Mutations in an antibody Fv modelled against an arsR-type domain protein

The target was an HTH arsR-type domain-containing protein from the TACK group, with the sequence: MIEQINQIIKSLRECDRKIISFIYANGGQVYEKDIRNQLDEPRTTVWRTIKRLEEKGIITVRKEGNQNVIVLIVNHND

The starting Fv, numbered sequentially along each chain, was: VH: QVQLVQSGAEVKKPGASVKVSCRASGYIFTGVTDSWVRQAPGQGLEWMGWIGPEDGKTDYSQKLQGRVTMTTDTSTNTVYMELRTLQSDDTAVYYCARGFHYEDQGYLPNQLGVWGQGTTVTVSS VL: DVVMTQSPLSLPVTLGQPASISCRSSQSLLRSNGKNYLNWFQQGPGQSPRRLIYKGSYRFSGVPDRFSGSGSGTDFTLKISRVEAEDVGVYYCMQSSKSRVTFGGGTKVEIK

All structures and effects described here were predicted by computation, and none was confirmed by experiment.

The first candidate changed heavy G to A at position 26, heavy F to E at position 100 and light K to Q at position 55. The predicted effect was negative. Neither it nor the starting design had a reliable placement on the target, so no contact could explain the difference. The starting design remained the incumbent, the best design so far.

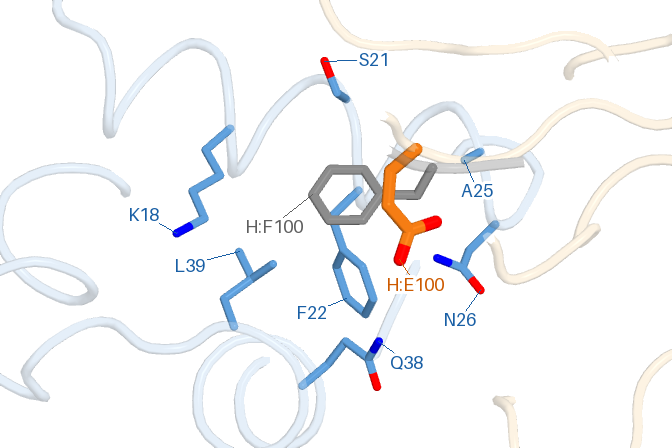
Heavy F to E at position 100 near target K18, S21, F22 and L39, with the old side chain gray, the new one orange and target residues blue. Here and below, any dashes link polar atoms that lie close in one sampled model; only those that persist from model to model count as bonds in the text.

The second candidate made two conservative heavy-chain mutations, T to S at position 30 and E to D at position 103. Predicted binding was essentially unchanged. Each removed one carbon while keeping the hydroxyl or the charge. The binding mode stayed uncertain, and neither was kept.

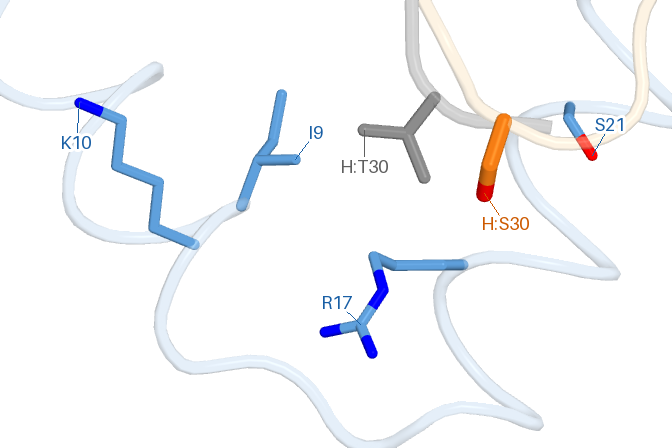
Heavy T to S at position 30, with target I9, K10, R17 and S21.

The third candidate combined heavy T to E at position 30, heavy G to A at position 99 and light S to G at position 61. It was predicted to bind better and became the incumbent. A defined interface now appeared. In CDR-H1, heavy E30 formed a salt bridge with target R17, a natural partner for its negative charge, and a backbone hydrogen bond to target S21. Light G61 made a backbone hydrogen bond to target D34, while heavy A99 only grazed target A25. All three mutations were carried forward, their separate contributions unknown.

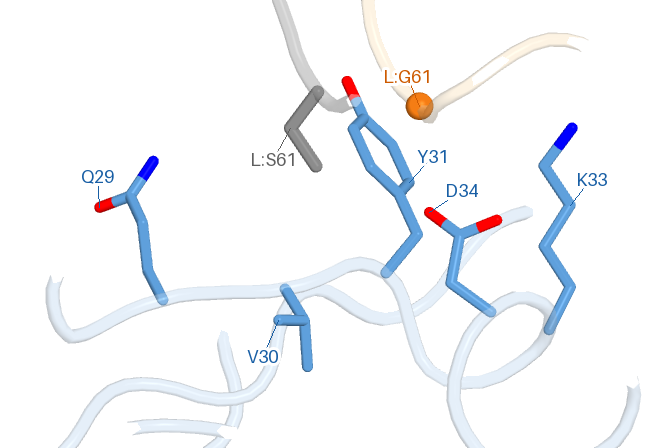
Light S to G at position 61, with target Y31, K33 and D34.

The next candidate changed light R to F at position 59, in CDR-L2, and the predicted effect was neutral. The arginine had only brushed target K33 and D34, and the ring scarcely reached D34. Nearby, light F60 gained packing on target F22, N26 and D34, while light Y54 lost its hydrogen bond to D34. These shifts may have offset one another, and the incumbent stood.

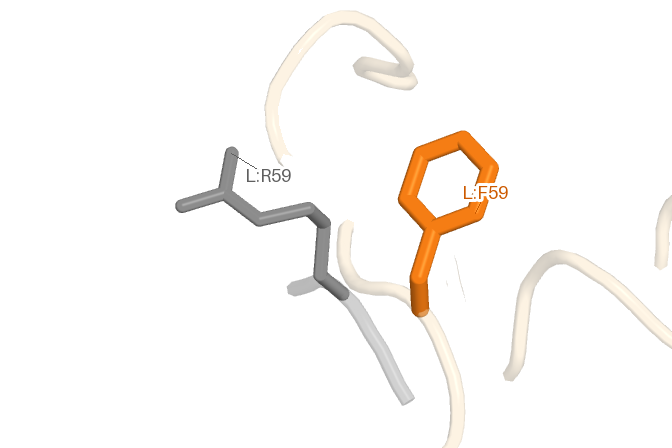
Light R to F at position 59, with no target residue close enough to be drawn.

Two CDR-H3 mutations followed, heavy R to S at position 98 and heavy L to I at position 108. Predicted binding stayed level, and neither was adopted. Heavy R98 had hydrogen-bonded to target Y24 and lain against Y24 and A25. The shorter serine bonded to the A25 backbone instead, and new packing by heavy V32 on target S21 and Y24 may have compensated. Heavy position 108 made no lasting contact with either side chain.

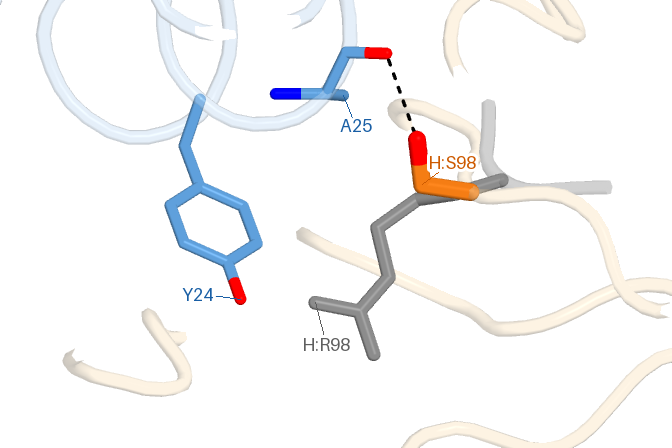
Heavy R to S at position 98, with target Y24 and A25.

Light Y to F at position 54, a framework site beside CDR-L2, came next. It was predicted to diminish binding and was dropped. The tyrosine had hydrogen-bonded to target D34 and rested against D34, N37 and Q38. Without the hydroxyl, the ring kept only Q38. The salt bridge from light K55 to target D40 and the packing of heavy F100 on target K18 also disappeared, suggesting that the hydroxyl helped to seat a wider area.

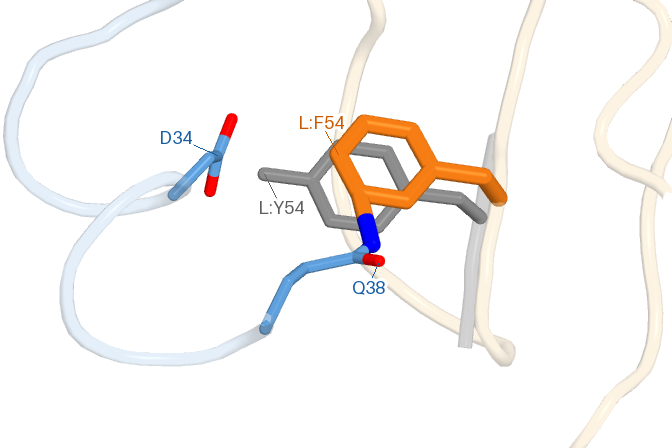
Light Y to F at position 54, with target D34 and Q38 and the old binder laid onto the new pose.

The seventh candidate paired heavy D to I at position 104 with light Y to A at position 58. It was inferior by the score and was not kept. Heavy D104 had been in marginal contact with target K18, and light Y58 had packed against target N37. Removing a charge near the lysine or a ring from the interface could each have mattered, but the candidate had no dependable pose from which to judge.

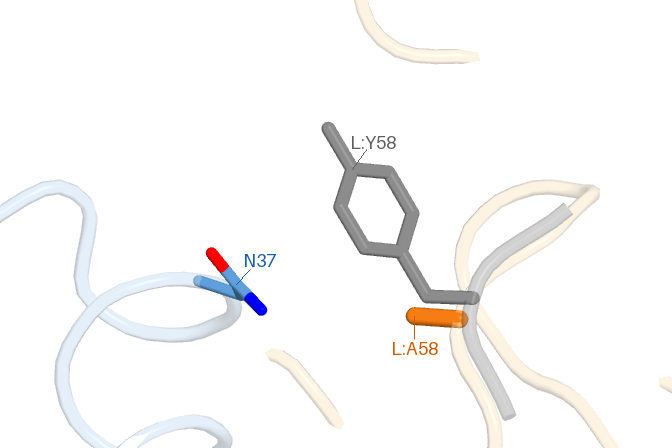
Light Y to A at position 58, with target N37 and the variant laid onto the earlier design's pose.

The eighth candidate carried heavy V to I at position 32, heavy V to T at position 114 and light Y to W at position 54. Predicted binding hardly moved, so the incumbent remained. Heavy I32 packed against target S21, Y24 and A25, which valine had only skimmed. Heavy T114 traded packing on target N26 for hydrogen bonds to the backbone of A25 and G27. Light W54 retained only target Q38, and light K55 lost its salt bridge, though light Y58 took over the bond to target D34. The heavy-chain gains may have masked a cost from the tryptophan.

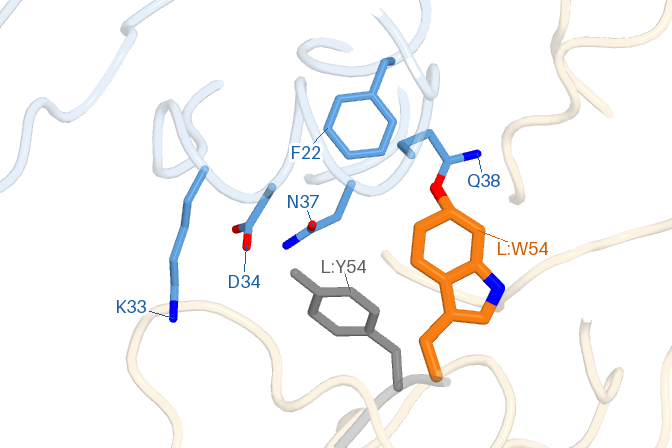
Light Y to W at position 54, with target D34, N37 and Q38.

The ninth candidate enlarged two heavy CDR-H3 residues, A to L at position 99 and G to Y at position 113. Predicted binding was far weaker, and both were discarded. The small residues had just reached target A25, with heavy G113 also near target N26. With the larger pair, no reliable pose was found. Their slight contacts probably did not mean there was room to fill, although either mutation could also have distorted the loop.

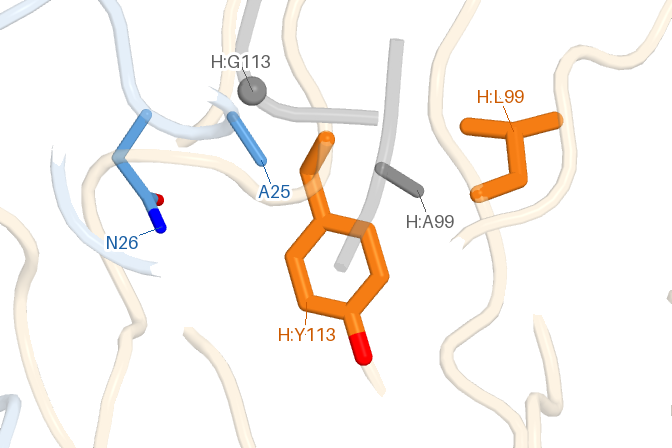
Heavy A to L at position 99 and G to Y at position 113, with target A25 and N26 and the variant laid onto the earlier design's pose.

Heavy E to S at position 30 was then combined with heavy F to L at position 100. This candidate was predicted to bind worse and was set aside. Serine could not reproduce the salt bridge to target R17, and leucine offered less surface than the ring that had spanned target K18, S21, F22 and L39. The pose again became uncertain, and either loss might have been responsible.

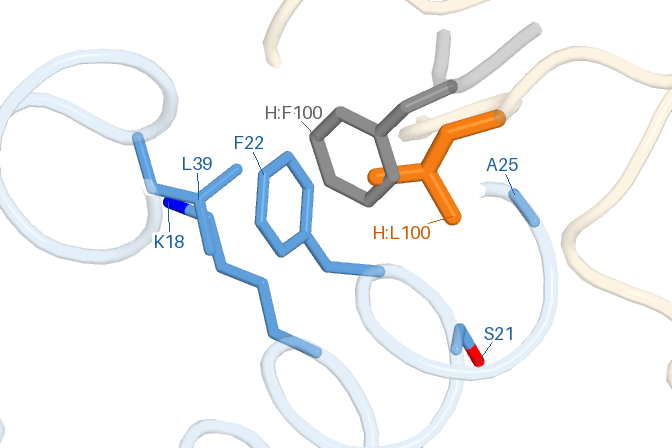
Heavy F to L at position 100, with target K18, S21, F22 and L39.

The eleventh candidate changed heavy G to Y at position 31 and heavy V to I at position 32. The predicted effect was positive, and both entered the incumbent. Where glycine had made no stable contact, heavy Y31 lay along target R17, K18 and S21 and hydrogen-bonded to target E14. Tyrosine suited this helical surface, since its ring could cover the carbon stems of the basic residues while its hydroxyl met the acid. Heavy I32 packed on target Y24 and A25, so the gain could not be assigned to the tyrosine alone.

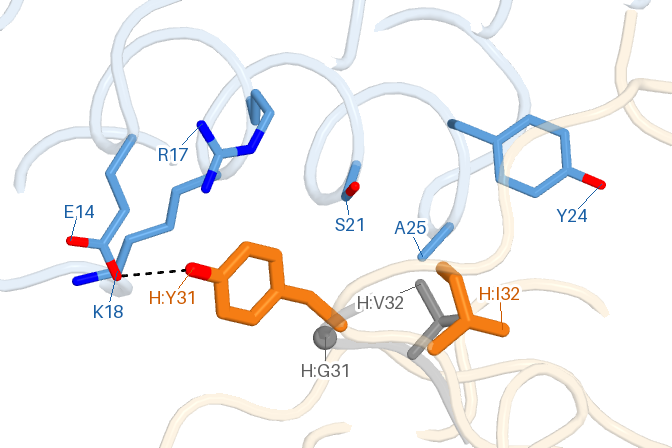
Heavy G to Y at position 31 and V to I at position 32, with target E14, R17, K18, S21, Y24 and A25.

Heavy Q to D at position 111, in CDR-H3, was tested alone. It was predicted to boost binding and was carried forward. The glutamine had packed against and hydrogen-bonded to target Q38, which the shorter aspartate hardly reached. Heavy E30 and I32 also lost some packing, and heavy E103 came close to the like-charged target E14. The contacts did not explain the improvement.

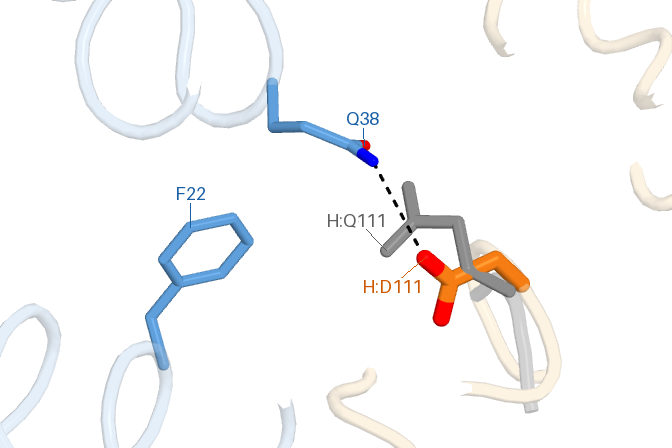
Heavy Q to D at position 111, with target F22 and Q38.

The thirteenth candidate changed heavy G to Y at position 26, in CDR-H1. It was comparable to the incumbent by the score and was not retained. Glycine had made only fleeting contact with target Y24 and H76, whereas the ring packed on target Y24, L72 and V74. Its backbone bonded to Y24, but heavy S25 lost the equivalent bond. Covering this hydrophobic patch brought no net predicted gain.

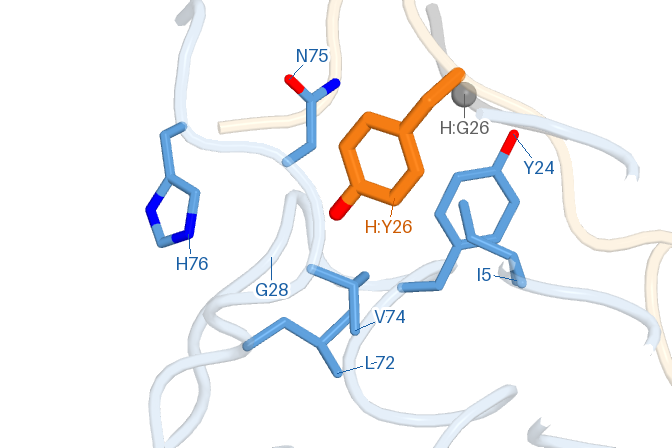
Heavy G to Y at position 26, with target Y24, L72, V74 and H76.

Heavy G to Y at position 26 was next joined by heavy T to S at position 33 and light K to N at position 35. Predicted binding was again about the same, leaving the incumbent in place. Heavy Y26 lay against target I2, Y24 and V74 and once more took over the backbone bond from heavy S25. Light N35 hydrogen-bonded to target D40, which the lysine had only approached, while heavy position 33 stayed clear of the target.

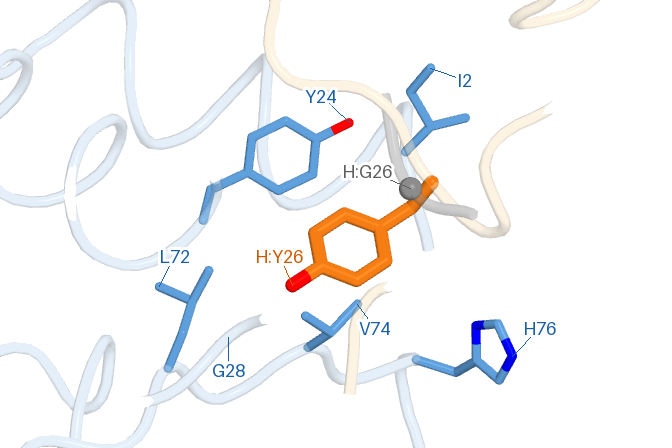
Heavy G to Y at position 26, with target I2, Y24 and V74.

Light Y to F at position 54 was then tried on the newer incumbent. Predicted binding was weaker, and the tyrosine stayed. As before, phenylalanine kept only target Q38, and light K55 lost its salt bridge to target D40. Light K55 and R59 also lost hydrogen bonds to target N37 and K33, respectively. Light Y58 bonded to target D34 without making up the deficit, so the value of light Y54 seemed to lie in positioning its neighbours as well as in its own bond.

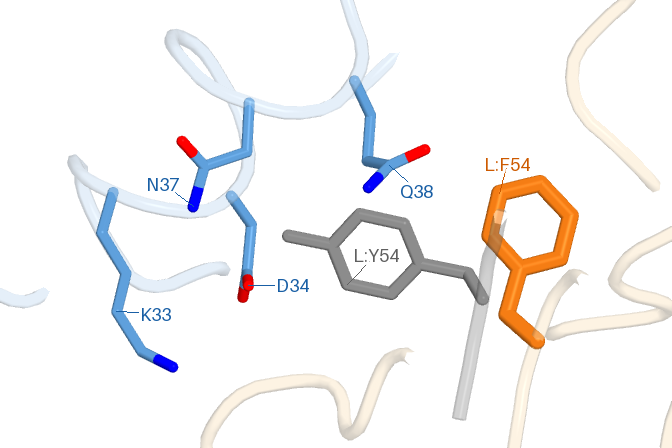
Light Y to F at position 54, with target K33, D34, N37 and Q38.

The sixteenth candidate combined heavy Y to A at position 31 with light Y to H at position 54. The predicted effect was strongly negative, and neither was kept. Heavy A31 gave up target E14 and K18 and scarcely met S21. The shorter light H54 bonded to and packed on target Q38 but no longer reached D34 or N37. CDR-H1 contacts also shifted, with heavy I28 leaving target S21 and Y24. Weakening both chains' contacts at once plausibly explained the size of the loss.

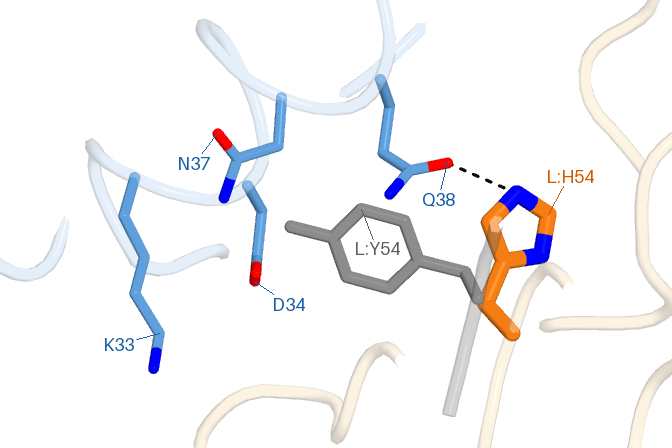
Light Y to H at position 54, with target D34, N37 and Q38.

The seventeenth candidate introduced heavy F to P at position 100, light K to R at position 35 and light Y to K at position 54. It was predicted to bind far worse and was rejected. Heavy P100 packed on target F22 and A25 but relinquished K18, S21 and L39. Light K54 engaged only target Q38, and light K55 lost its bonds to target N37, Q38 and D40. A new salt bridge from light R35 to D40, and packing by heavy Y102 on F22 and L39, apparently could not replace what the two rings had provided.

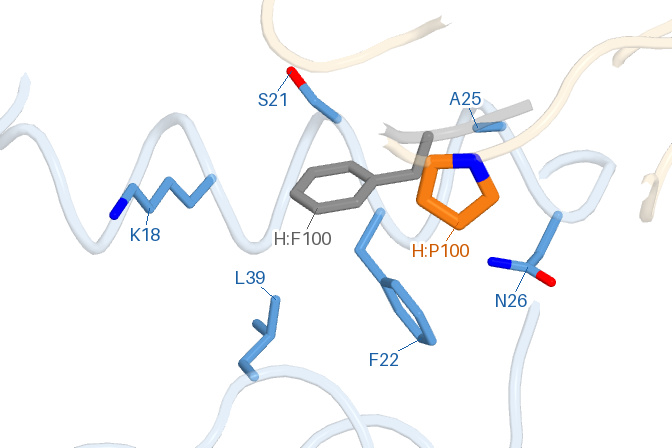
Heavy F to P at position 100, with target K18, S21, F22, A25 and L39.

The eighteenth candidate made three heavy-chain mutations, Y to Q at position 27, Y to S at position 31 and Y to W at position 102. It was markedly inferior by the score, and the incumbent held. Heavy Y27 had covered target I2, I5 and N6, whereas glutamine bonded to N6 and Y24 but abandoned both isoleucines. Heavy S31 lost target E14 and K18. Heavy W102 packed on target E14, R17 and K18, where its predecessor had made no lasting contact, but this seemingly fell short of replacing the two CDR-H1 rings.

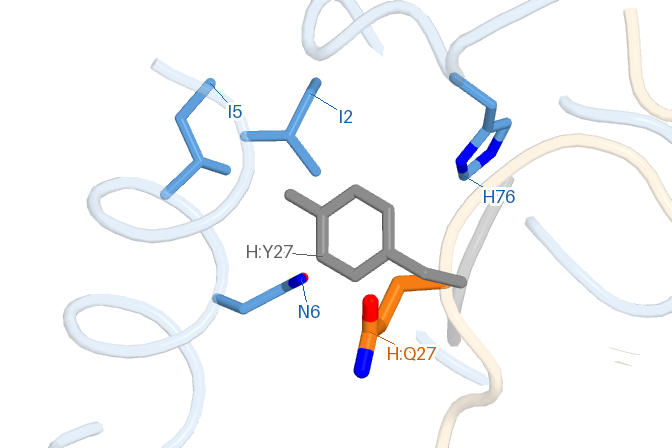
Heavy Y to Q at position 27, with target I2, I5 and N6.

The best design overall was therefore the twelfth candidate, carrying heavy E30, Y31, I32, A99 and D111 and light G61. It was predicted to bind far better than the starting design, with moderate confidence in the modelled interface. Its sequence was: VH: QVQLVQSGAEVKKPGASVKVSCRASGYIFEYITDSWVRQAPGQGLEWMGWIGPEDGKTDYSQKLQGRVTMTTDTSTNTVYMELRTLQSDDTAVYYCARAFHYEDQGYLPNDLGVWGQGTTVTVSS VL: DVVMTQSPLSLPVTLGQPASISCRSSQSLLRSNGKNYLNWFQQGPGQSPRRLIYKGSYRFGGVPDRFSGSGSGTDFTLKISRVEAEDVGVYYCMQSSKSRVTFGGGTKVEIK

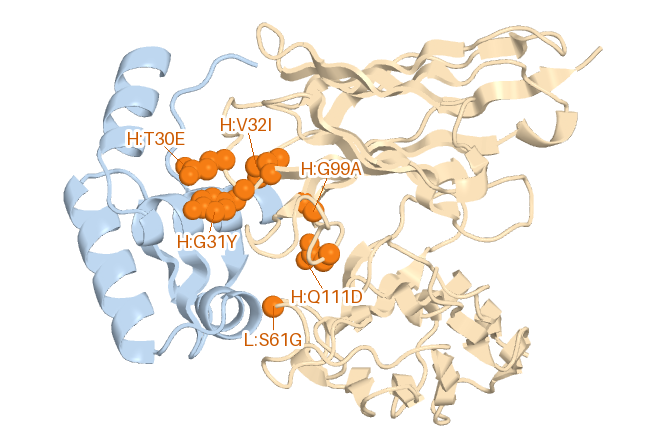
The whole final complex, with the target pale blue, the binder pale orange and side chains that differ from the start as orange spheres.

Taken together, the predictions favored a heavy chain that covered the target helix from E14 to A25. This meant an acid at heavy position 30 facing target R17, tyrosine at 31 reaching target E14, an aliphatic residue at 32 against target Y24, and phenylalanine at 100 across target K18, S21, F22 and L39. Heavy Y27 added cover for target I2 and I5. These preferences came from combined mutations and were less certain individually. Aspartate was favored over glutamine at heavy position 111, for no evident structural reason.

On the light chain, the clearest predicted preference was tyrosine at position 54, against target D34, N37 and Q38. It was supported by light K55 pairing with target D40, Y58 resting on target N37 and the G61 backbone meeting target D34. The predictions argued against removing the hydroxyl of light Y54, against replacing the interface rings with smaller or non-aromatic side chains, and against enlarging heavy positions 99 and 113 together. Extra contacts from heavy position 26 or light position 35 offered no predicted advantage.